# Minibinder replacements against ScpB

The target is the SMC-Scp complex subunit ScpB from Leptotrichiaceae.

Target sequence: MKSDLEAILFISKESISLLELSSFFKVNEDEMKKVIEELVLEYKDKGINVCFENDEVFLKTNALKGEVIKNFFTPELKLRKLSKSAFEVLAVIAYKGPITKSEIEEIRSSGADHIIPILLEKKLIYVSGKKKALGNPNLYEVTQDFYAYLGIKDKEELLEFDKSNWLVKRKDEDENK

Starting binder: MSEDEREFLREFREEFDERAALFAYLPAEDDDDDDGPFDDPADEARYEEAQEAFKQLIVELIRRFARR

Structure prediction before any mutation:
């Protein structure tokens, strides 16, 4: 059962619920939870982790392995030889993506026509969709490789950290408001 | 919301300018597609340092501003 669960998690692109797993393996939820928790512990110090959160099970890369992953897959592709303007556009997309070219240009008060094709070619950004607006403009987001370069699994991991900091009231003293 | 976005970019630019010596050798915008080797091997190390500075800057700013 435990090794079967490993294989299932490896193939899955999304988290799998405790209920779905217990139904598949034909065990009660307490027994399934015990197996999941054993697997979480076994993977604690490995290159990938098993996560069990909100009754959902999934794999992720170990956060401490971000540098080696970055170095193996994108040693020369990341931010090499980018201009100041290219770094600015990249930062805006990382902050506000999904975002259109016009929206980027509005924030910057400058054009982005030359920069966006370069960031696409370097695989730092991609077209994630089209906006429902006049002309159906492309929406841009930063790539998974860009997040890996930062040592962060994805945007969700970044936002979860921010929410934690947001809940810490001591940083937000109102004296200098 | 556009005020937050302008503030993000303003702070990014300020931090970038404070590190002007670190970023002084960045190419002109027209040369962004040059992935070739550096003429001076020492520039590779300087650019790697600039990339690490950018990485830390962008992560810190996104975390601060995404709290909305």
């Amino acid at each position: 059962m435990k090794s079967d669960l490993e294989a299932i998690l490896f193939i899955s692109k999304e988290s799998i619920s405790l209920l779905e797993l217990s139904s598949f393996f034909k065990v009660n939820e307490d027994e399934m939870k015990k197996v999941i928790e054993e697997l979480v512990l076994e993977y604690k110090d490995k290159g990938i982790n098993v996560c069990f959160e909100n009754d959902e099970v999934f794999l992720k890369t170990n956060a401490l392995k971000g540098e080696v992953i970055k170095n193996f897959f994108t040693p020369e592709l990341k931010l090499r030889k980018l201009s100041k303007s290219a770094f600015e556009v990249l930062a805006v997309i990382a902050y506000k993506g999904p975002i259109t070219k016009s929206e980027i240009e509005e924030i910057r008060s400058s054009g982005a026509d030359h920069i966006i094709p370069i960031l696409l070619e370097k695989k730092l950004i991609y077209v994630s969709g089209k906006k429902k607006a006049l002309g159906n403009p492309n929406l841009y987001e930063v790539t998974q490789d860009f997040y890996a370069y930062l040592g962060i699994k994805d945007k969700e991991e970044l936002l979860e950290f921010d929410k934690s900091n947001w809940l810490v009231k001591r940083k937000d003293e109102d004296e200098n408001k | 919301m556009s005020e937050d976005e302008r503030e993000f970019l303003r702070e990014f630019r300020e931090e970038f300018d404070e590190r002007a010596a670190l970023f002084a050798y960045l190419p002109a915008e027209d040369d962004d597609d040059d992935d070739g080797p550096f003429d001076d091997p020492a520039d590779e190390a300087r650019y790697e340092e600039a990339q690490e500075a950018f990485k830390q800057l962008i992560v810190e700013l996104i975390r601060r501003f995404a709290r909305r």

All structures and binding effects described here are inferred by computation, and none has been measured.

1. How does Q51Y+V59A compare with the starting design? It ranks worse. Tyr51 still lies against the target's Leu79 and Tyr149 but lacks the hydrogen bond that Gln51 makes to Tyr149. Ala59 gives up Val59's contact with target Leu150 and meets Trp166 instead as the binder repositions. Either loss could matter, and the starting design remains the current lead.

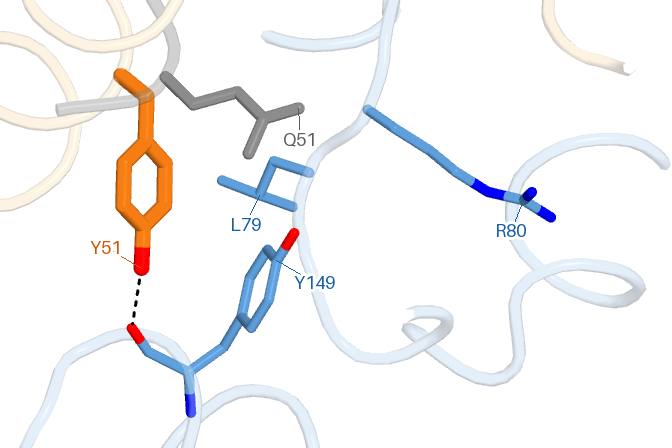
Q51Y beside target Leu79, Arg80 and Tyr149, with the old side chain gray, the new one orange and target residues blue. Here and below, any dashes link polar atoms that lie close in one sampled model; the text follows the consensus of the predictions, so the two can differ.

2. What does D32E+Q51T do? It ranks about the same, so neither replacement is kept. Glu32 stays against target Ile118 but loses Asp32's hydrogen bonds to Ser83. The binder's Asp30 now bonds to that serine, perhaps compensating. Thr51, though shorter than glutamine, preserves the hydrogen bond to target Tyr149.

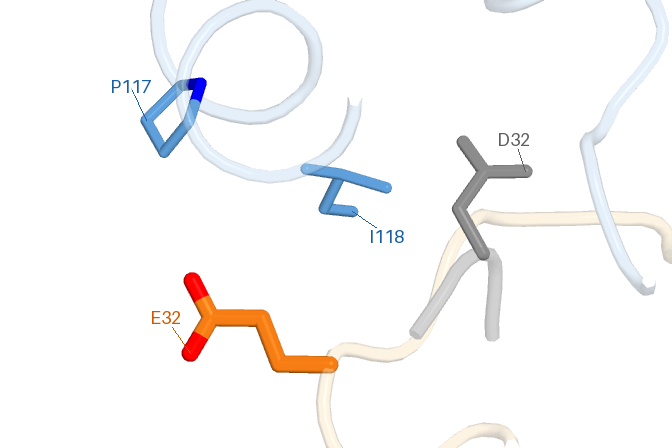
D32E near target Pro117 and Ile118, with the old binder superimposed on the new pose.

3. How does F12L+F54E fare? It ranks far worse, and no reliable complex is modelled. In the current lead, Phe12 touches the target's Phe87, Glu88 and Ala91, while Phe54 touches Leu79, Phe87 and Leu90. Shrinking one side chain and putting a charge in place of the other probably disrupts this largely nonpolar patch.

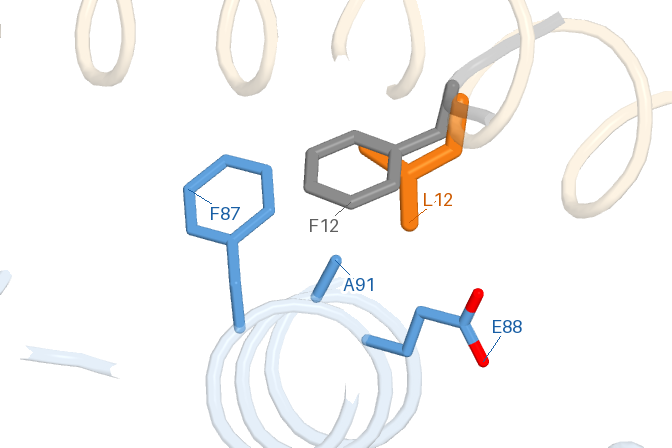
F12L with target Phe87, Glu88 and Ala91.

4. What follows from E5F+D30E? The variant is a far poorer predicted binder, with no dependable placement on the target. Glu5 rests against target Ile107 and forms a salt bridge with Lys96, which phenylalanine cannot do. Asp30 only grazes target His114, but its replacement may still contribute.

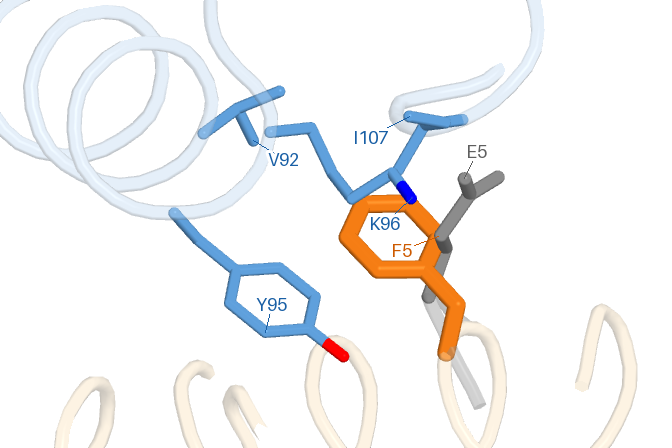
E5F superimposed on the earlier pose, near target Val92, Tyr95, Lys96 and Ile107.

5. What is the effect of E5A+F38K? The pair is predicted to be harmless but brings no gain, and is set aside. Ala5 still touches target Lys96 and Ile107 without the salt bridge, while Lys38 loses Phe38's hold on target Arg80 and Lys81. The binder settles differently, and its Asp4 gains a hydrogen bond to target Tyr95. The salt bridge thus looks dispensable, at least in this combination.

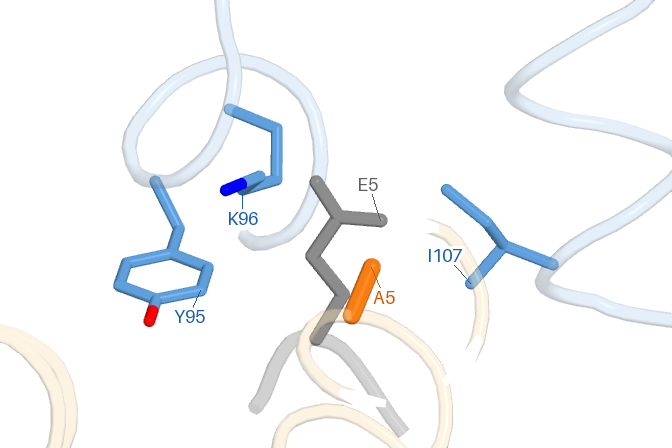
E5A with target Tyr95, Lys96 and Ile107.

6. Where does F8I+K55H rank? Far lower, with the binder's position left uncertain. Phe8 ordinarily lies against the target's Ala91 and Tyr95, and Lys55 against Tyr149 and Leu150. Isoleucine lacks the broad aromatic face and histidine lacks lysine's flexible reach, so both contacts may suffer.

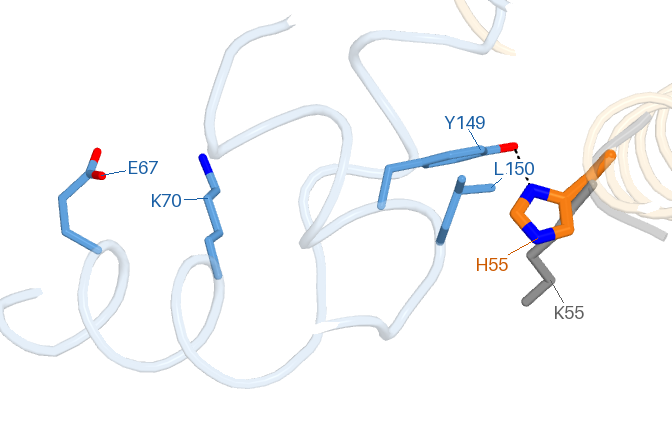
K55H with target Glu67, Lys70, Tyr149 and Leu150.

7. What comes of F54A+F65Y? It ranks better and becomes the current lead. Ala54 lets go of target Leu79 and Leu90 but retains Phe87, and Tyr65 meets target Tyr95 as Phe65 did. The binder moves, its Leu26 reaching target Lys84 and its Pro27 forming a backbone-to-backbone hydrogen bond with that residue. Less bulk at 54 may permit this seating, although neither replacement is tried alone.

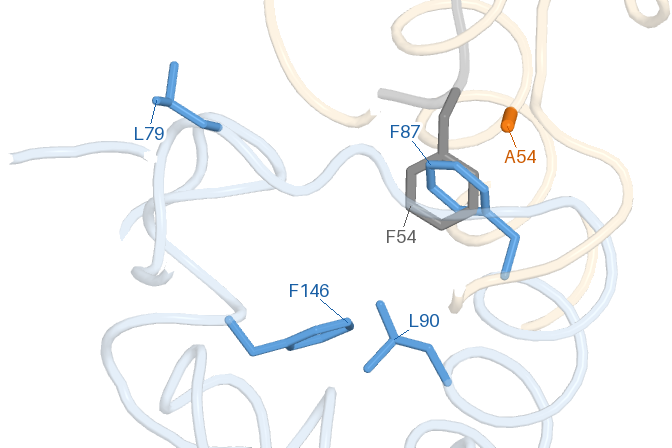
F54A with target Leu79, Phe87, Leu90 and Phe146.

8. How does M1P+F23Y affect the design? It is expected to help, and both replacements join the current lead. Met1 has no lasting contact with the target, whereas Pro1 sets its nonpolar ring against Ile107. Tyr23, like Phe23, only brushes target Lys84. The binder's Gln51 also gains a hydrogen bond to the backbone of target Leu82, so the benefit need not come from proline alone.

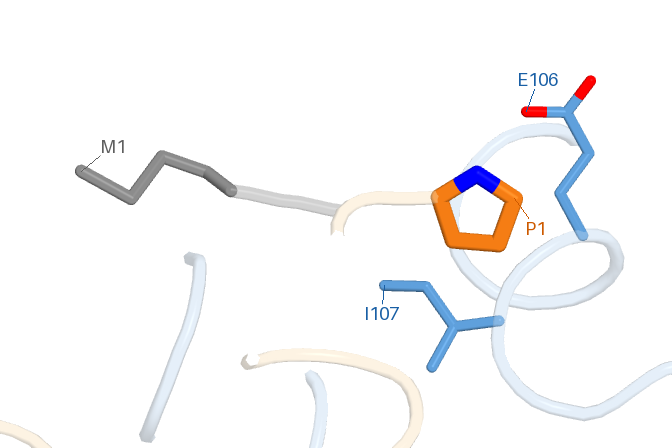
M1P near target Glu106 and Ile107, with the old binder superimposed on the new pose.

9. What happens with L9D+E44D? It is predicted to be very harmful, and no trustworthy complex emerges. Leu9 nestles among the target's Glu88, Ile107 and Arg108, where aspartate would remove nonpolar surface and bring a negative charge close to Glu88. Glu44 has no persistent target contact in the current lead, making position 9 the likelier cause.

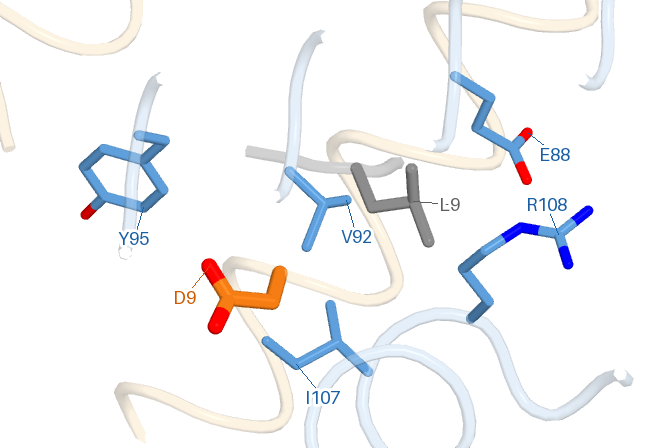
L9D superimposed on the earlier pose, among target Glu88, Val92, Tyr95, Ile107 and Arg108.

10. How does L26I+R63M compare with the current lead? It ranks lower. Ile26 keeps target Lys84 but trades Phe87 for Ser83. Met63 touches target Leu158 and Phe161, yet cannot reproduce Arg63's hydrogen bonds to the backbone of Glu157 and Leu158. New contacts elsewhere apparently fail to offset these losses.

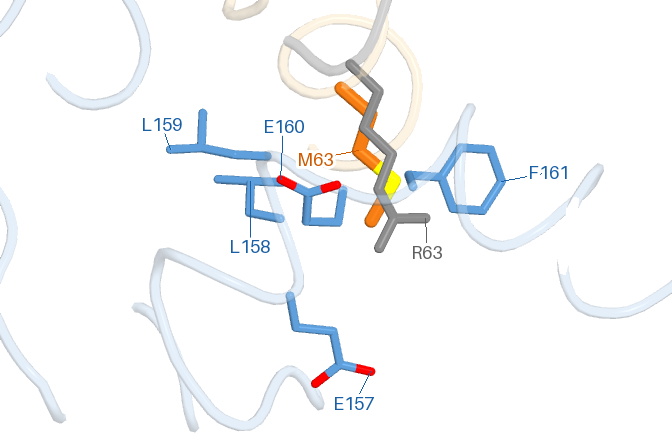
R63M with target Glu157, Leu158, Leu159, Glu160 and Phe161.

11. What does R13L+Y47D bring? The design ranks far worse and has no convincing bound arrangement. Arg13 forms a salt bridge with target Glu88 and a hydrogen bond to the backbone of Arg108, both impossible for a leucine side chain. Tyr47 bonds to the backbone of target Arg80 and Lys81, which the much shorter aspartate probably cannot reach.

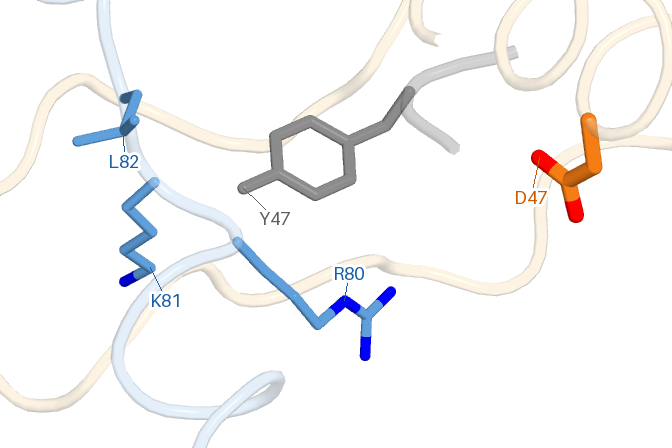
Y47D superimposed on the earlier pose, near target Arg80, Lys81 and Leu82.

12. What is the result of F8G+P37K? It is expected to hurt greatly, leaving the complex unresolved. Glycine removes the ring that meets target Ala91 and Tyr95 and may loosen the binder's first helix. Pro37 has no regular target contact here, though it could shape its loop. Together with trial 6, this suggests that Phe8 matters, without isolating it.

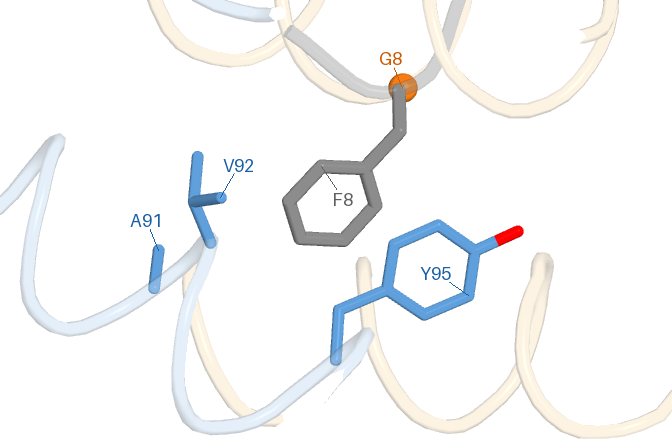
F8G superimposed on the earlier pose, beside target Ala91, Val92 and Tyr95.

13. How does E29D+I62M perform? It ranks far lower. Asp29 loses only a faint touch on target Ser83. Met62 retains target Ala94 and Leu158 but loses Ile62's contact with Tyr95. The binder is displaced, and its Arg63 no longer bonds to the backbone of target Glu157 and Leu158. Branched isoleucine may hold this end of the helix in place better than flexible methionine.

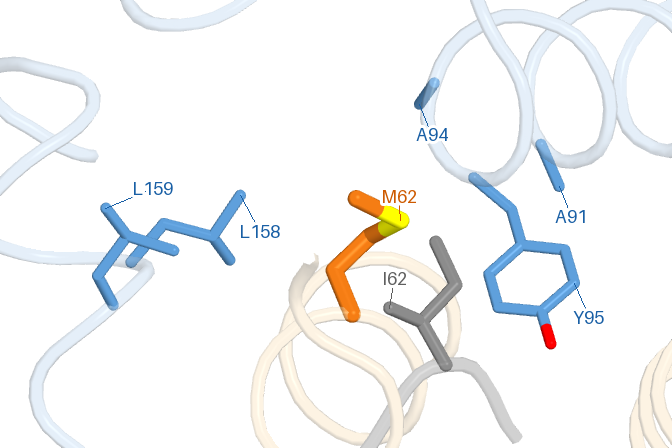
I62M with target Ala91, Ala94, Tyr95, Leu158 and Leu159.

14. What does E44N+Q51M do? It makes a much poorer predicted binder. Neither residue at 44 engages the target consistently. Met51 keeps target Phe87 but loses Gln51's hydrogen bonds to the backbone of Arg80 and Leu82. Farther along the helix, the binder's Arg63 also loses its bonds to the target backbone. A long nonpolar side chain at 51 may seat this helix poorly.

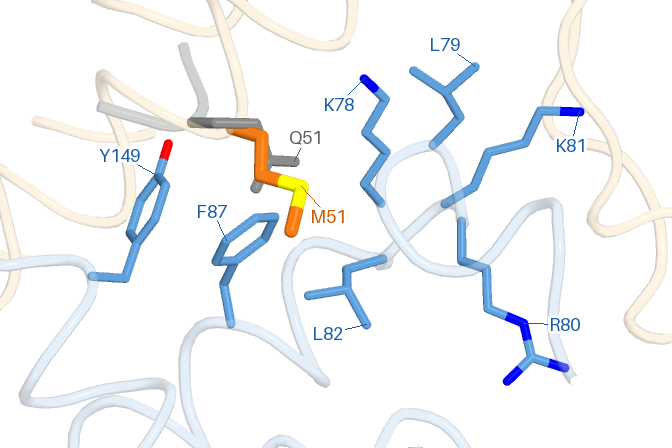
Q51M with target Lys78, Leu79, Arg80, Lys81, Leu82, Phe87 and Tyr149.

15. Where does E5Y+D31Y leave the design? It ranks worse. Tyr5 adds contact with target Tyr95 but forfeits the Lys96 salt bridge, and position 31 makes no stable contact before or after. The binder shifts, and its Pro1 leaves target Ile107. Since alanine is tolerated at 5 in trial 5, while both aromatic variants rank lower, bulk is a likelier problem than lost charge.

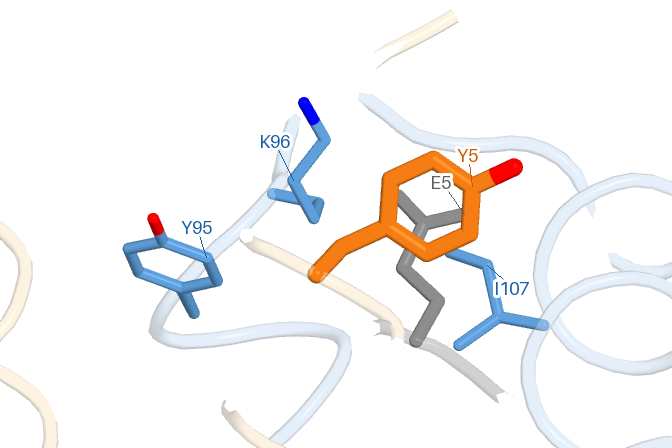
E5Y with target Tyr95, Lys96 and Ile107.

16. How does Q51T+R67N fare? It ranks higher and becomes the current lead. Thr51 keeps target Phe87 while giving up glutamine's bonds to the target backbone, and the binder's Tyr47 now bonds to the backbone of Leu82. Asn67 rests against target Phe161, whereas Arg67 only skims Glu160. Methionine at 51 loses the same bonds, so threonine's compactness may suit the site better. Q51T also appears in the neutral trial 2, however, and the gain may owe something to Asn67 or the earlier replacements.

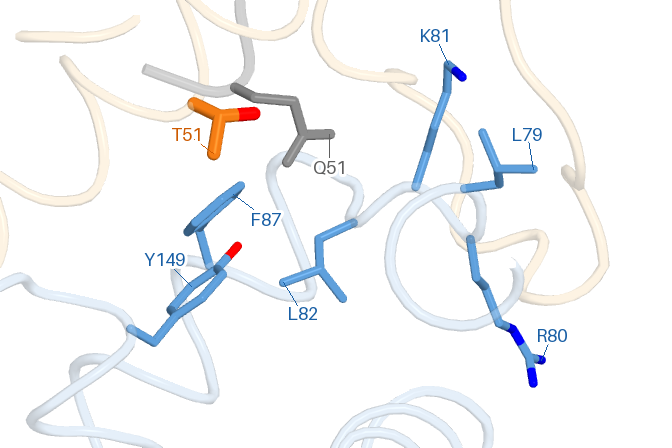
Q51T with target Leu79, Arg80, Lys81, Leu82, Phe87 and Tyr149.

17. What comes of L9I+F16M? It ranks about level with the current lead and is not adopted. Ile9 keeps target Glu88 and Ile107 and exchanges Arg108 for Val92. Met16 touches target Lys84 as Phe16 does. Both positions seem to accept another sizeable nonpolar side chain.

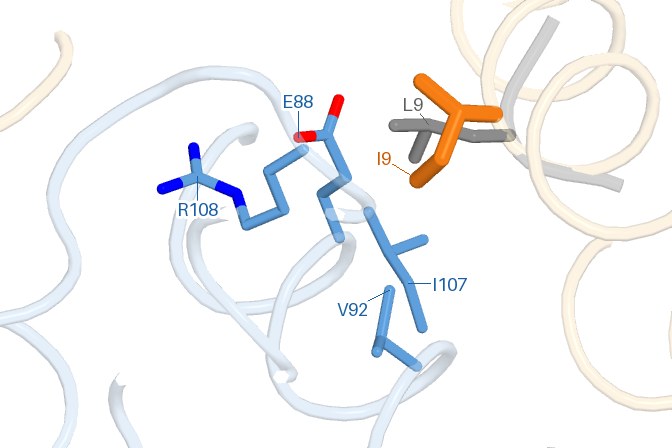
L9I with target Glu88, Val92, Ile107 and Arg108.

The best design overall comes from trial 16 and carries M1P+F23Y+Q51T+F54A+F65Y+R67N. It ranks far better than the starting design, and its interface is predicted with confidence.

Final binder: PSEDEREFLREFREEFDERAALYAYLPAEDDDDDDGPFDDPADEARYEEATEAAKQLIVELIRRYANR

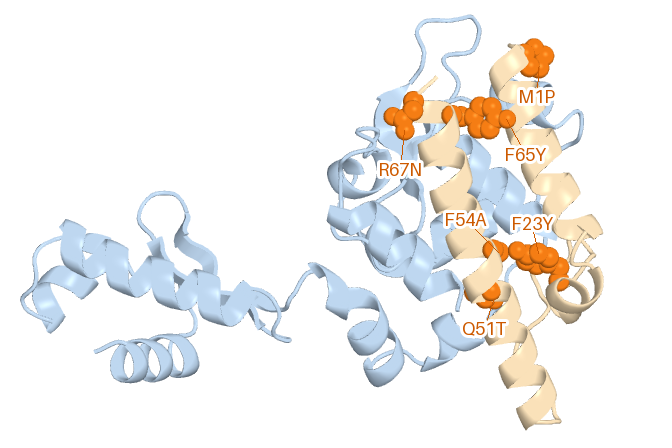
The final complex, with the target pale blue, the binder pale orange and side chains that differ from the start shown as orange spheres.

Because every trial pairs replacements, advice on single positions is an inference. The predictions favor nonpolar coverage of the target's Phe87, Ala91, Tyr95 and Ile107. On the binder's first helix, that means phenylalanine at 8 and 12 and leucine or isoleucine at 9. Leu26 in the loop adds contact with target Phe87. On the binder's third helix, Val59 and Ile62 meet the surface around target Leu158, and compact Thr51 and Ala54 suit the space beside Phe87.

The favored polar anchors are the binder's Arg13 for target Glu88, Tyr47 for the backbone around target Lys81 and Leu82, Lys55 for target Tyr149, and Arg63 for the backbone of target Glu157 and Leu158. At the edges, the best design uses Pro1, Tyr65 and Asn67 to meet target Ile107, Tyr95 and Phe161, respectively.

On the binder, the predictions argue against acidic residues at 9, 47 and 54, smaller side chains at 8 and 12, aromatic bulk at 5, tyrosine or methionine at 51, and methionine at 62 or 63.